# A nanobody against a DUF2703 domain-containing protein

Target, a DUF2703 domain-containing protein from a Calditrichota bacterium: MNVELYYFEGCPSYIETEENLKMTLAELGLTEKYKMIEVSNSEDAIAKKFLGSPTIKINGIDLEHKDGNYVFGCRVYTIDGKMQGTPSIEFIKKNLKSFL

Starting nanobody, numbered sequentially along the chain: QVQLQESGGGLVQPGGSLRLSCAASGDNLSIFASGWYRQAPGHQRELVAVKANFRPAEYTESVKGRFTISRDNARKMVYLQMNSLKPEDTAVYYCNALITTLRDGVYSVGEYWGQGTQVTVSS

The predicted pose of the binder on its target:
């Protein structure tokens, strides 16, 4: 399983997202490895199919299976009816199971 | 290659204090969660304290207000301050940590345990 976290420094929610991702990987034992991939501009965002910071990809596929509207900016997640910039441990766990 | 080593255990009288230390060794490592467990003879290993980044520390009920977990990320050290010690605190104490290592642009996540340090509280 290839795990990647795509981010833009101007959207700082990736910091806590990496912590949540690490906790999730440790708890599930699915994989022990991941990469951090910085997105540097709008052209890079298109090339990397970046849906905004942070984006988690499993085997090249967005964690939520979303595609299109690649953007150099911040991503918003809807978690239990609330808009958040940081996917929770529970959110990452639930979505990771769809790749099993 | 990542190793944890506890120190600071020993014999202490009831009401006394001890500070346990746990040193993490290895290249390019970062601790992102840490904990202390203990095991008395004839008992199962039990959680004492745990601290993860971005989360408050949690303690088993019997040690709340007496024990404090802390961490020095620069020195790669985990600590347990134990105050007001009681005979029921007698056990082997184990350090536990979740650690990332970085090699060739890839982060690896692992769980590690120390070998344990004996704490004995007796009059």
């Amino acid at each position: 399983m290839n795990v990647e976290l795509y981010y833009f420094e101007g959207c700082p929610s990736y910091i806590e997202t990496e912590e949540n991702l690490k906790m999730t990987l440790a708890e599930l034992g699915l994989t022990e490895k991941y990469k951090m991939i910085e997105v540097s501009n709008s052209e890079d965002a298109i090339a990397k199919k970046f849906l905004g910071s942070p984006t988690i990809k499993i085997n090249g596929i967005d964690l939520e299976h979303k595609d299109g509207n690649y953007v150099f900016g911040c991503r918003v997640y809807t978690i239990d009816g609330k808009m958040q910039g940081t996917p929770s441990i529970e959110f990452i766990k639930k979505n990771l199971k769809s790749f099993l | 290659q990542v190793q944890l080593q506890e120190s600071g255990g020993g014999l202490v009288q009831p009401g006394g204090s001890l500070r346990l230390s746990c040193a993490a060794s290895g290249d390019n490592l970062s601790i992102f969660a840490s904990g202390w467990y203990r095991q008395a003879p004839g008992h199962q290993r039990e959680l004492v304290a745990v601290k993860a980044n971005f989360r408050p520390a949690e303690y088993t009920e019997s040690v709340k207000g007496r024990f404090t977990i802390s961490r020095d990320n620069a020195r790669k050290m985990v600590y347990l301050q134990m105050n007001s010690l009681k005979p029921e605190d007698t056990a082997v104490y184990y350090c536990n940590a979740l650690i990332t290592t970085l090699r060739d642009g890839v982060y690896s996540v692992g769980e590690y345990w120390g070998q344990g340090t004996q704490v004995t509280v007796s009059s």

All structures, and all verdicts on whether an edit helped, hurt or left binding unchanged, were computed rather than measured.

## The loops facing the target helix

The first mutant combined F54I, T100S and G105S, and its predicted effect was strongly negative. In the starting design, the first incumbent, F54 of CDR2 lay against target helix residues I15, E16 and E19. In CDR3, T100 met target K22 and Y34, while G105 grazed K35. Smaller side chains at 54 and 100 may have covered less surface, but the mutant had no reliable pose to examine.

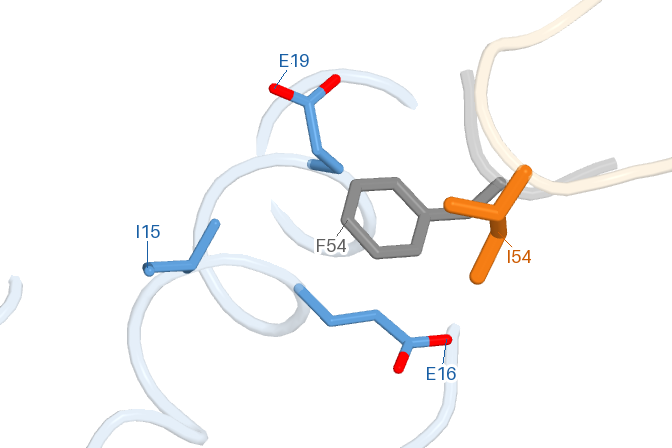
F54I beside target I15, E16 and E19, with the old side chain gray, the new one orange and target residues blue. Dashes in these pictures mark polar contacts in a single prediction; a bond that most other predictions lack is treated as absent in the text.

With F32M, F54W, L98M and Y107G, computed binding fell sharply and no placement was convincing. F32 of CDR1 had rested on target K22 and M23, and L98 of CDR3 on M23 and A26. Glycine also removed the Y107 ring that had lain against target Y34 and M36.

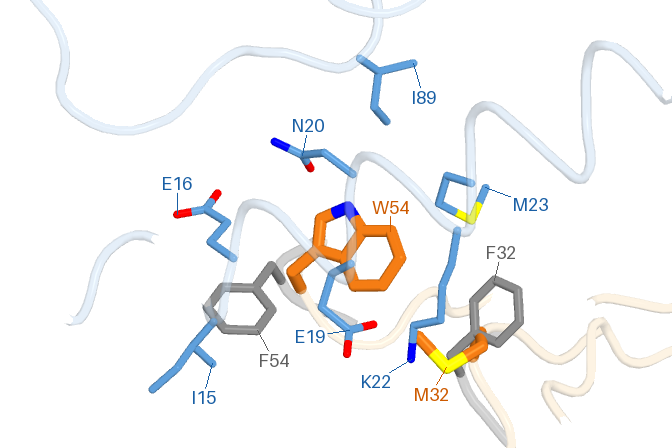
F54W and F32M near target I15, E16, E19, K22 and M23.

A33P, N53S and L98F gave a design expected to be a weaker binder, and it docked differently. A33 had brushed target M23, N53 had hydrogen-bonded to E19, and L98 had covered M23 and A26. Now P33 sat on target F8, S40 and F72, S53 bonded to E9 and E38, and F98 met N41 and F72. The new site apparently did not make up for the old one.

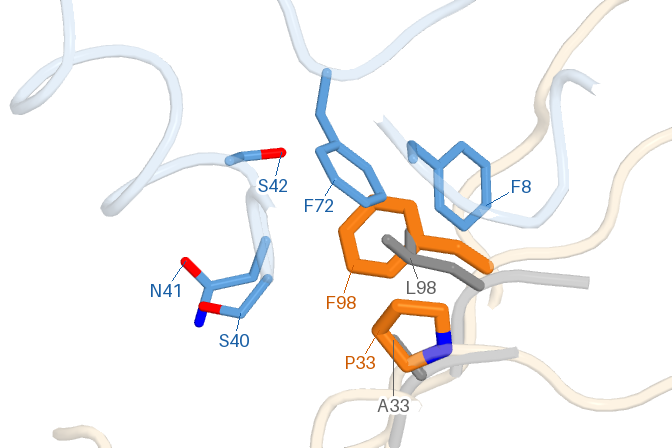
L98F and A33P with target F8, S40, N41 and F72.

The combination F32Q, T100D and S108H was far less likely to bind, by the model, and its pose was uncertain. It put polar or charged groups where F32 and T100 had flanked target K22, and replaced the CDR3 serine that hydrogen-bonded to target K33. Offering a lysine a nearby aspartate was evidently not enough.

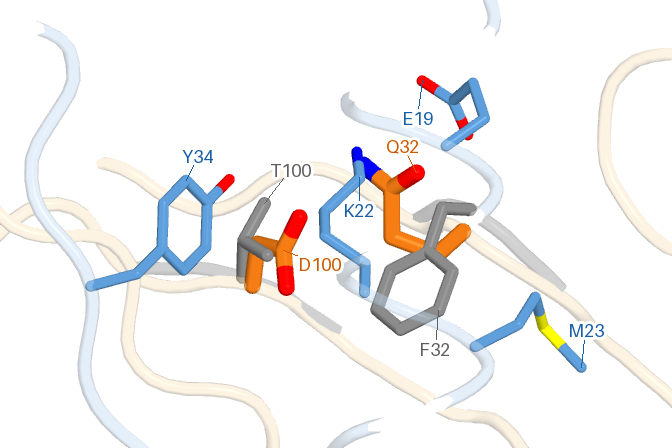
F32Q and T100D near target E19, K22, M23 and Y34.

F32L, A33I and N53R were predicted to diminish binding greatly, leaving no dependable pose. Leucine kept position 32 hydrophobic but lacked the flat ring that had covered target K22 and M23. Isoleucine added bulk near M23. Arginine complemented target E19 in charge, but may have been too long to reproduce the N53 hydrogen bond.

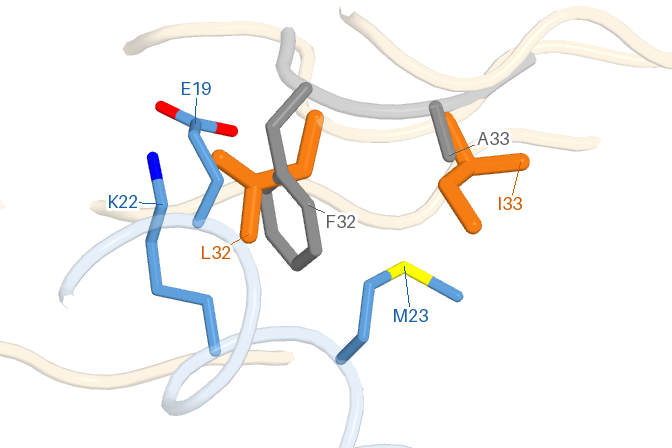
F32L and A33I near target E19, K22 and M23.

## CDR2 and the CDR3 strand pairing

For F54L, R55D, G105E and Y107A, the predicted effect was heavily negative, with no settled pose. R55 had formed a salt bridge with target E16 and a hydrogen bond to N20, so aspartate plausibly brought repulsion to an acidic patch. The mutant also lost the rings at 54 and 107 and added a charge near target K35.

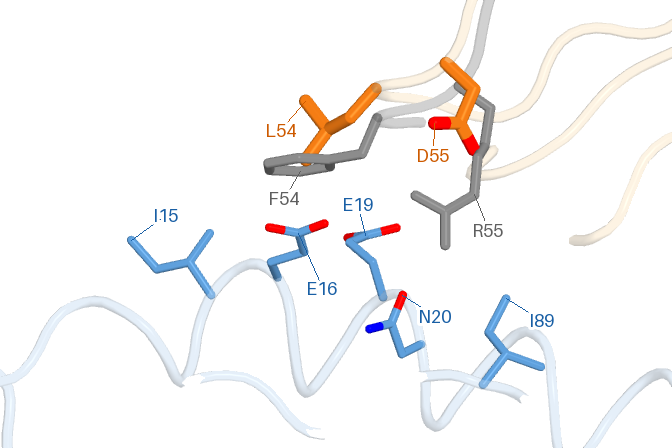
R55D and F54L near target I15, E16, E19 and N20.

Computed binding also dropped steeply with N53S, R55A and Y107F, and the nanobody could not be placed reliably. Phenylalanine kept a ring for target Y34 and M36, and could in principle keep the backbone hydrogen bond to Y34. Shortening the CDR2 partners of target E19, E16 and N20 was a plausible cause, though the lost tyrosine hydroxyl could not be excluded.

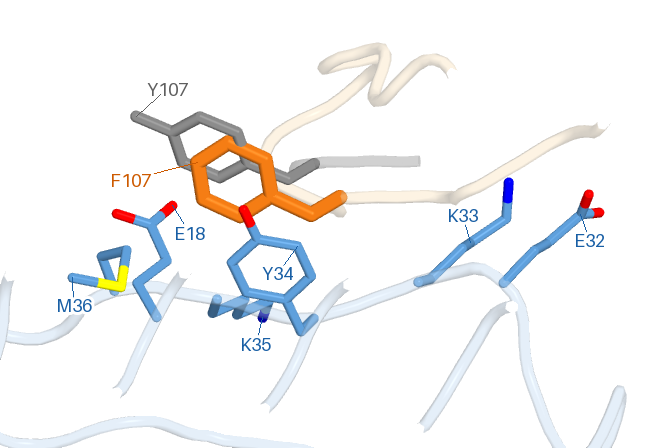
Y107F near target E18 and the stretch from E32 to M36.

S108Y alone was predicted to boost binding and became the incumbent. The serine's hydrogen bond to target K33 gave way to tyrosine packing against that residue, perhaps because a ring suits the long hydrocarbon stem of lysine. Elsewhere, R55 lost its links to target E16 and N20, and binder V109 left target K22. Those contacts were therefore dispensable in this design.

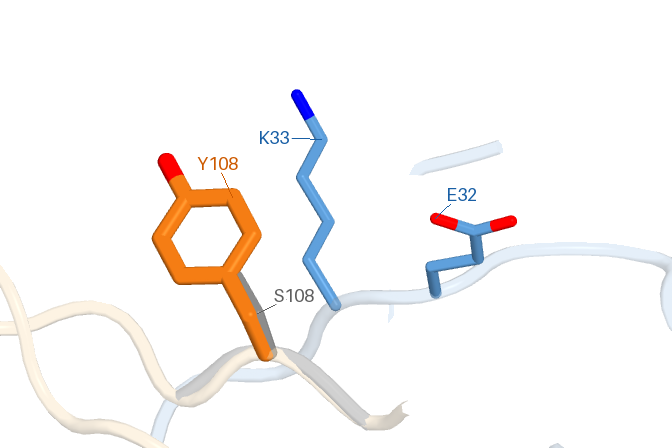
S108Y beside target E32 and K33.

Adding N53D, L98P, V106F and Y107W made the nanobody much less likely to bind, by the model, and left its pose unresolved. Aspartate put a negative charge where N53 had bonded to target E19, and proline constrained the base of CDR3. Larger rings may have crowded the target strand, where V106 had met K33 and K35, and Y107 had met Y34 and M36.

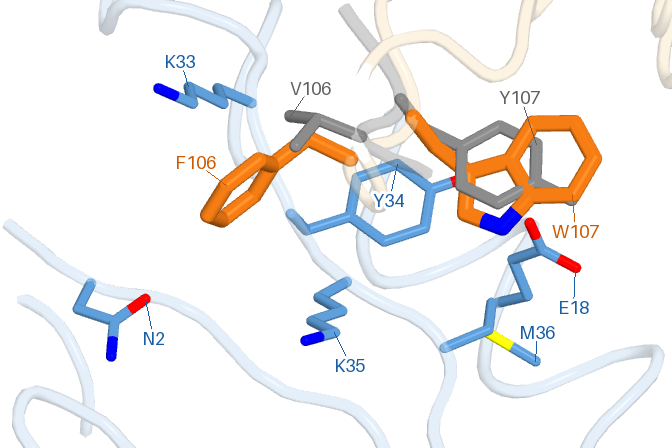
Y107W and V106F near target K33, Y34, K35 and M36.

## The base of CDR3 and its neighbors

The mutant carrying A33M, F54M and L98P was expected to be a far weaker binder and had no trustworthy pose. Methionine at 33 might have crowded target M23, and proline might have distorted the backbone where L98 had met M23 and A26. The effect of exchanging the F54 ring could not be separated from these.

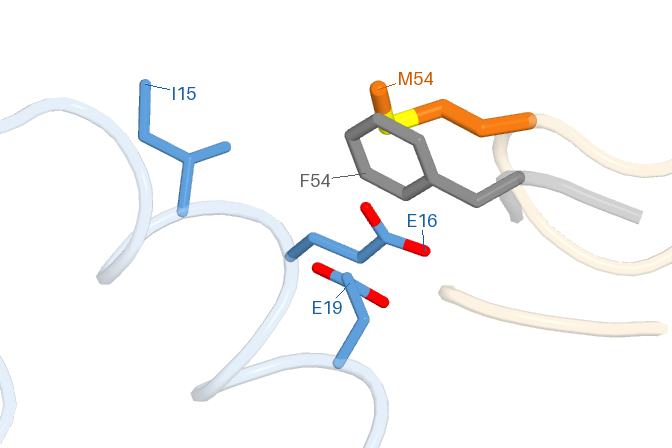
F54M beside target I15, E16 and E19.

E111T left computed binding essentially unchanged and was not kept. Neither side chain at this CDR3 position made a lasting contact with the target, consistent with the neutral result.

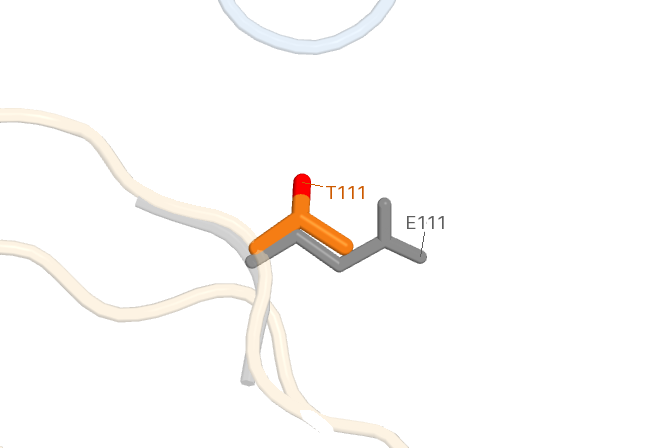
E111T, with no target residue close enough to draw.

Together, L98G, T100S, Y108S and E111T had a positive predicted effect, and this mutant became the incumbent. G98 gave up the leucine's contacts with target M23 and A26. S100 only grazed K22, and S108 only grazed E32 and K33, while T111 now brushed A26. Meanwhile, binder F32 gained packing on target A26, and binder A52 on M23. Removing the leucine may have let the helix settle against these residues, although no mutant tested that edit alone.

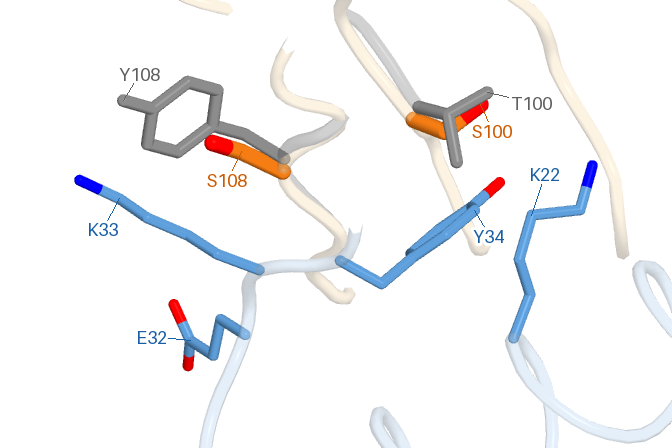
Y108S and T100S near target K22, E32, K33 and Y34.

## Side chains along the helix and strand

F32W, F54Y, Y107W and S108T sent computed binding far down, with no credible pose. F32 had by then spanned target K22, M23 and A26, F54 still covered I15, E16 and E19, and Y107 lay on Y34 and M36. Every edit enlarged a side chain, including the lightly engaged S108, which suggested crowding.

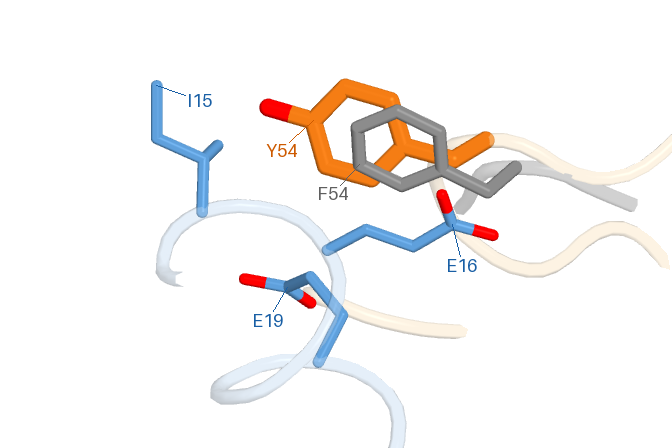
F54Y beside target I15, E16 and E19.

F32Q, A33V and G105Y were predicted to weaken binding severely, and the docking was again uncertain. Glutamine replaced the ring on target K22, M23 and A26 with a polar group. Valine and tyrosine added bulk where small residues had just reached target M23 and K35.

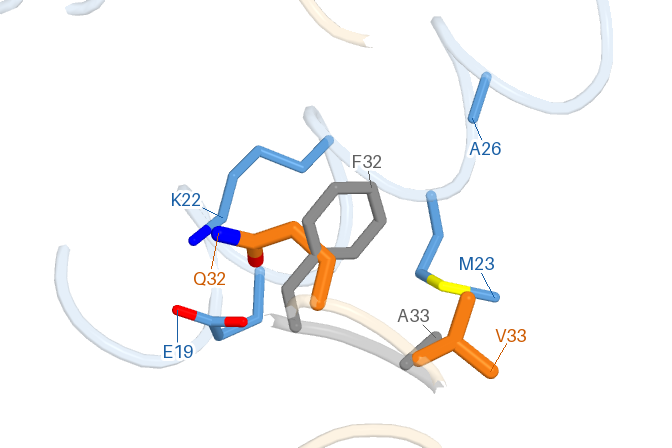
F32Q and A33V near target E19, K22, M23 and A26.

The single edit S108G had a large negative predicted effect and left no reliable pose. The serine had only skimmed target E32 and K33, so lost contacts hardly explained this. Position 108 sat between Y107 and V109, whose backbones paired with target Y34 and E32. Glycine may have made that segment too flexible, whereas serine and tyrosine both supported it.

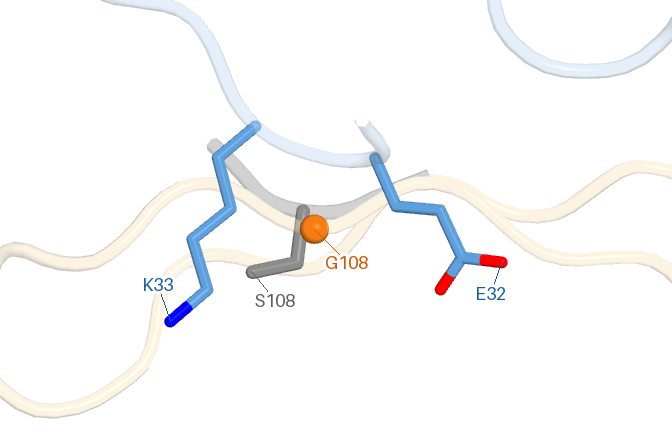
S108G beside target E32 and K33.

With S30D, F54M and S100T, computed binding went up, giving a new incumbent. Position 30 of CDR1 made no lasting target contact before or after. M54 covered target I15, E16 and E19 as phenylalanine had, and the restored T100 turned a glancing contact with target K22 into packing. That may have helped, but the credit could not be divided. Methionine at 54 was at least tolerated here, which pointed toward A33M or L98P in its earlier setback.

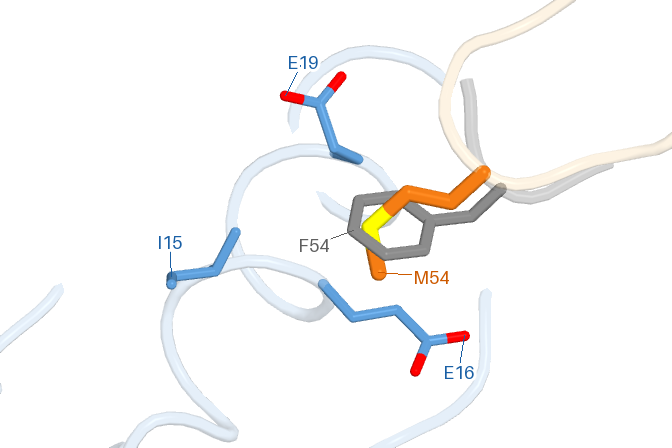
F54M against target I15, E16 and E19.

## What the target wants

That last incumbent was the best design overall, differing from the start by S30D, F54M, L98G and E111T. It had a confidently modelled interface and was expected to be a much stronger binder.

Final nanobody: QVQLQESGGGLVQPGGSLRLSCAASGDNLDIFASGWYRQAPGHQRELVAVKANMRPAEYTESVKGRFTISRDNARKMVYLQMNSLKPEDTAVYYCNAGITTLRDGVYSVGTYWGQGTQVTVSS

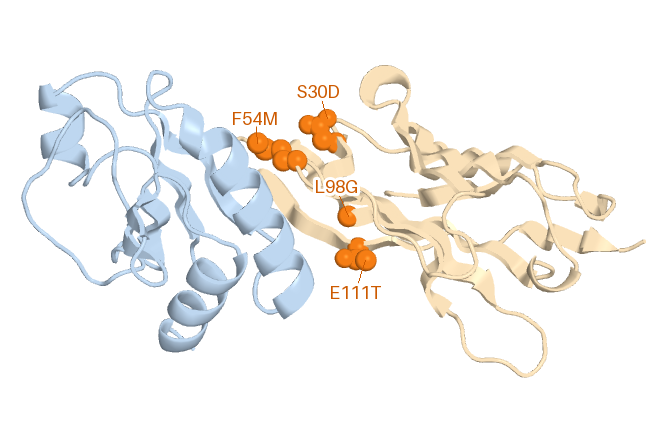
The final complex, with the target pale blue, the binder pale orange and side chains that differ from the start as orange spheres.

Along the target helix, the predictions favored binder F32 over K22, M23 and A26, a small A52 against M23, and T100 on K22. Position 54 suited methionine or phenylalanine across target I15, E16 and E19. Binder N53 and R55 supplied hydrogen bonds to target E19 and N20, with no salt bridge to E16 required. Position 98 did not need a side chain.

Along the target strand, the predictions favored backbone pairing of binder Y107 with Y34 and binder V109 with E32. Hydrophobic packing supported it: V106 on target K33 and K35, Y107 on Y34 and M36, and V109 on L25, A26 and Y34. Position 108 accepted tyrosine or serine, the latter hydrogen-bonding to target K33 in the final design.

The clearest thing to avoid was glycine at 108, the only harmful edit tested alone. The predictions also disfavored mutants that replaced F32, N53, R55 or Y107, enlarged A33 or G105, or put proline at 98, although those edits always came with others and their individual costs remained uncertain.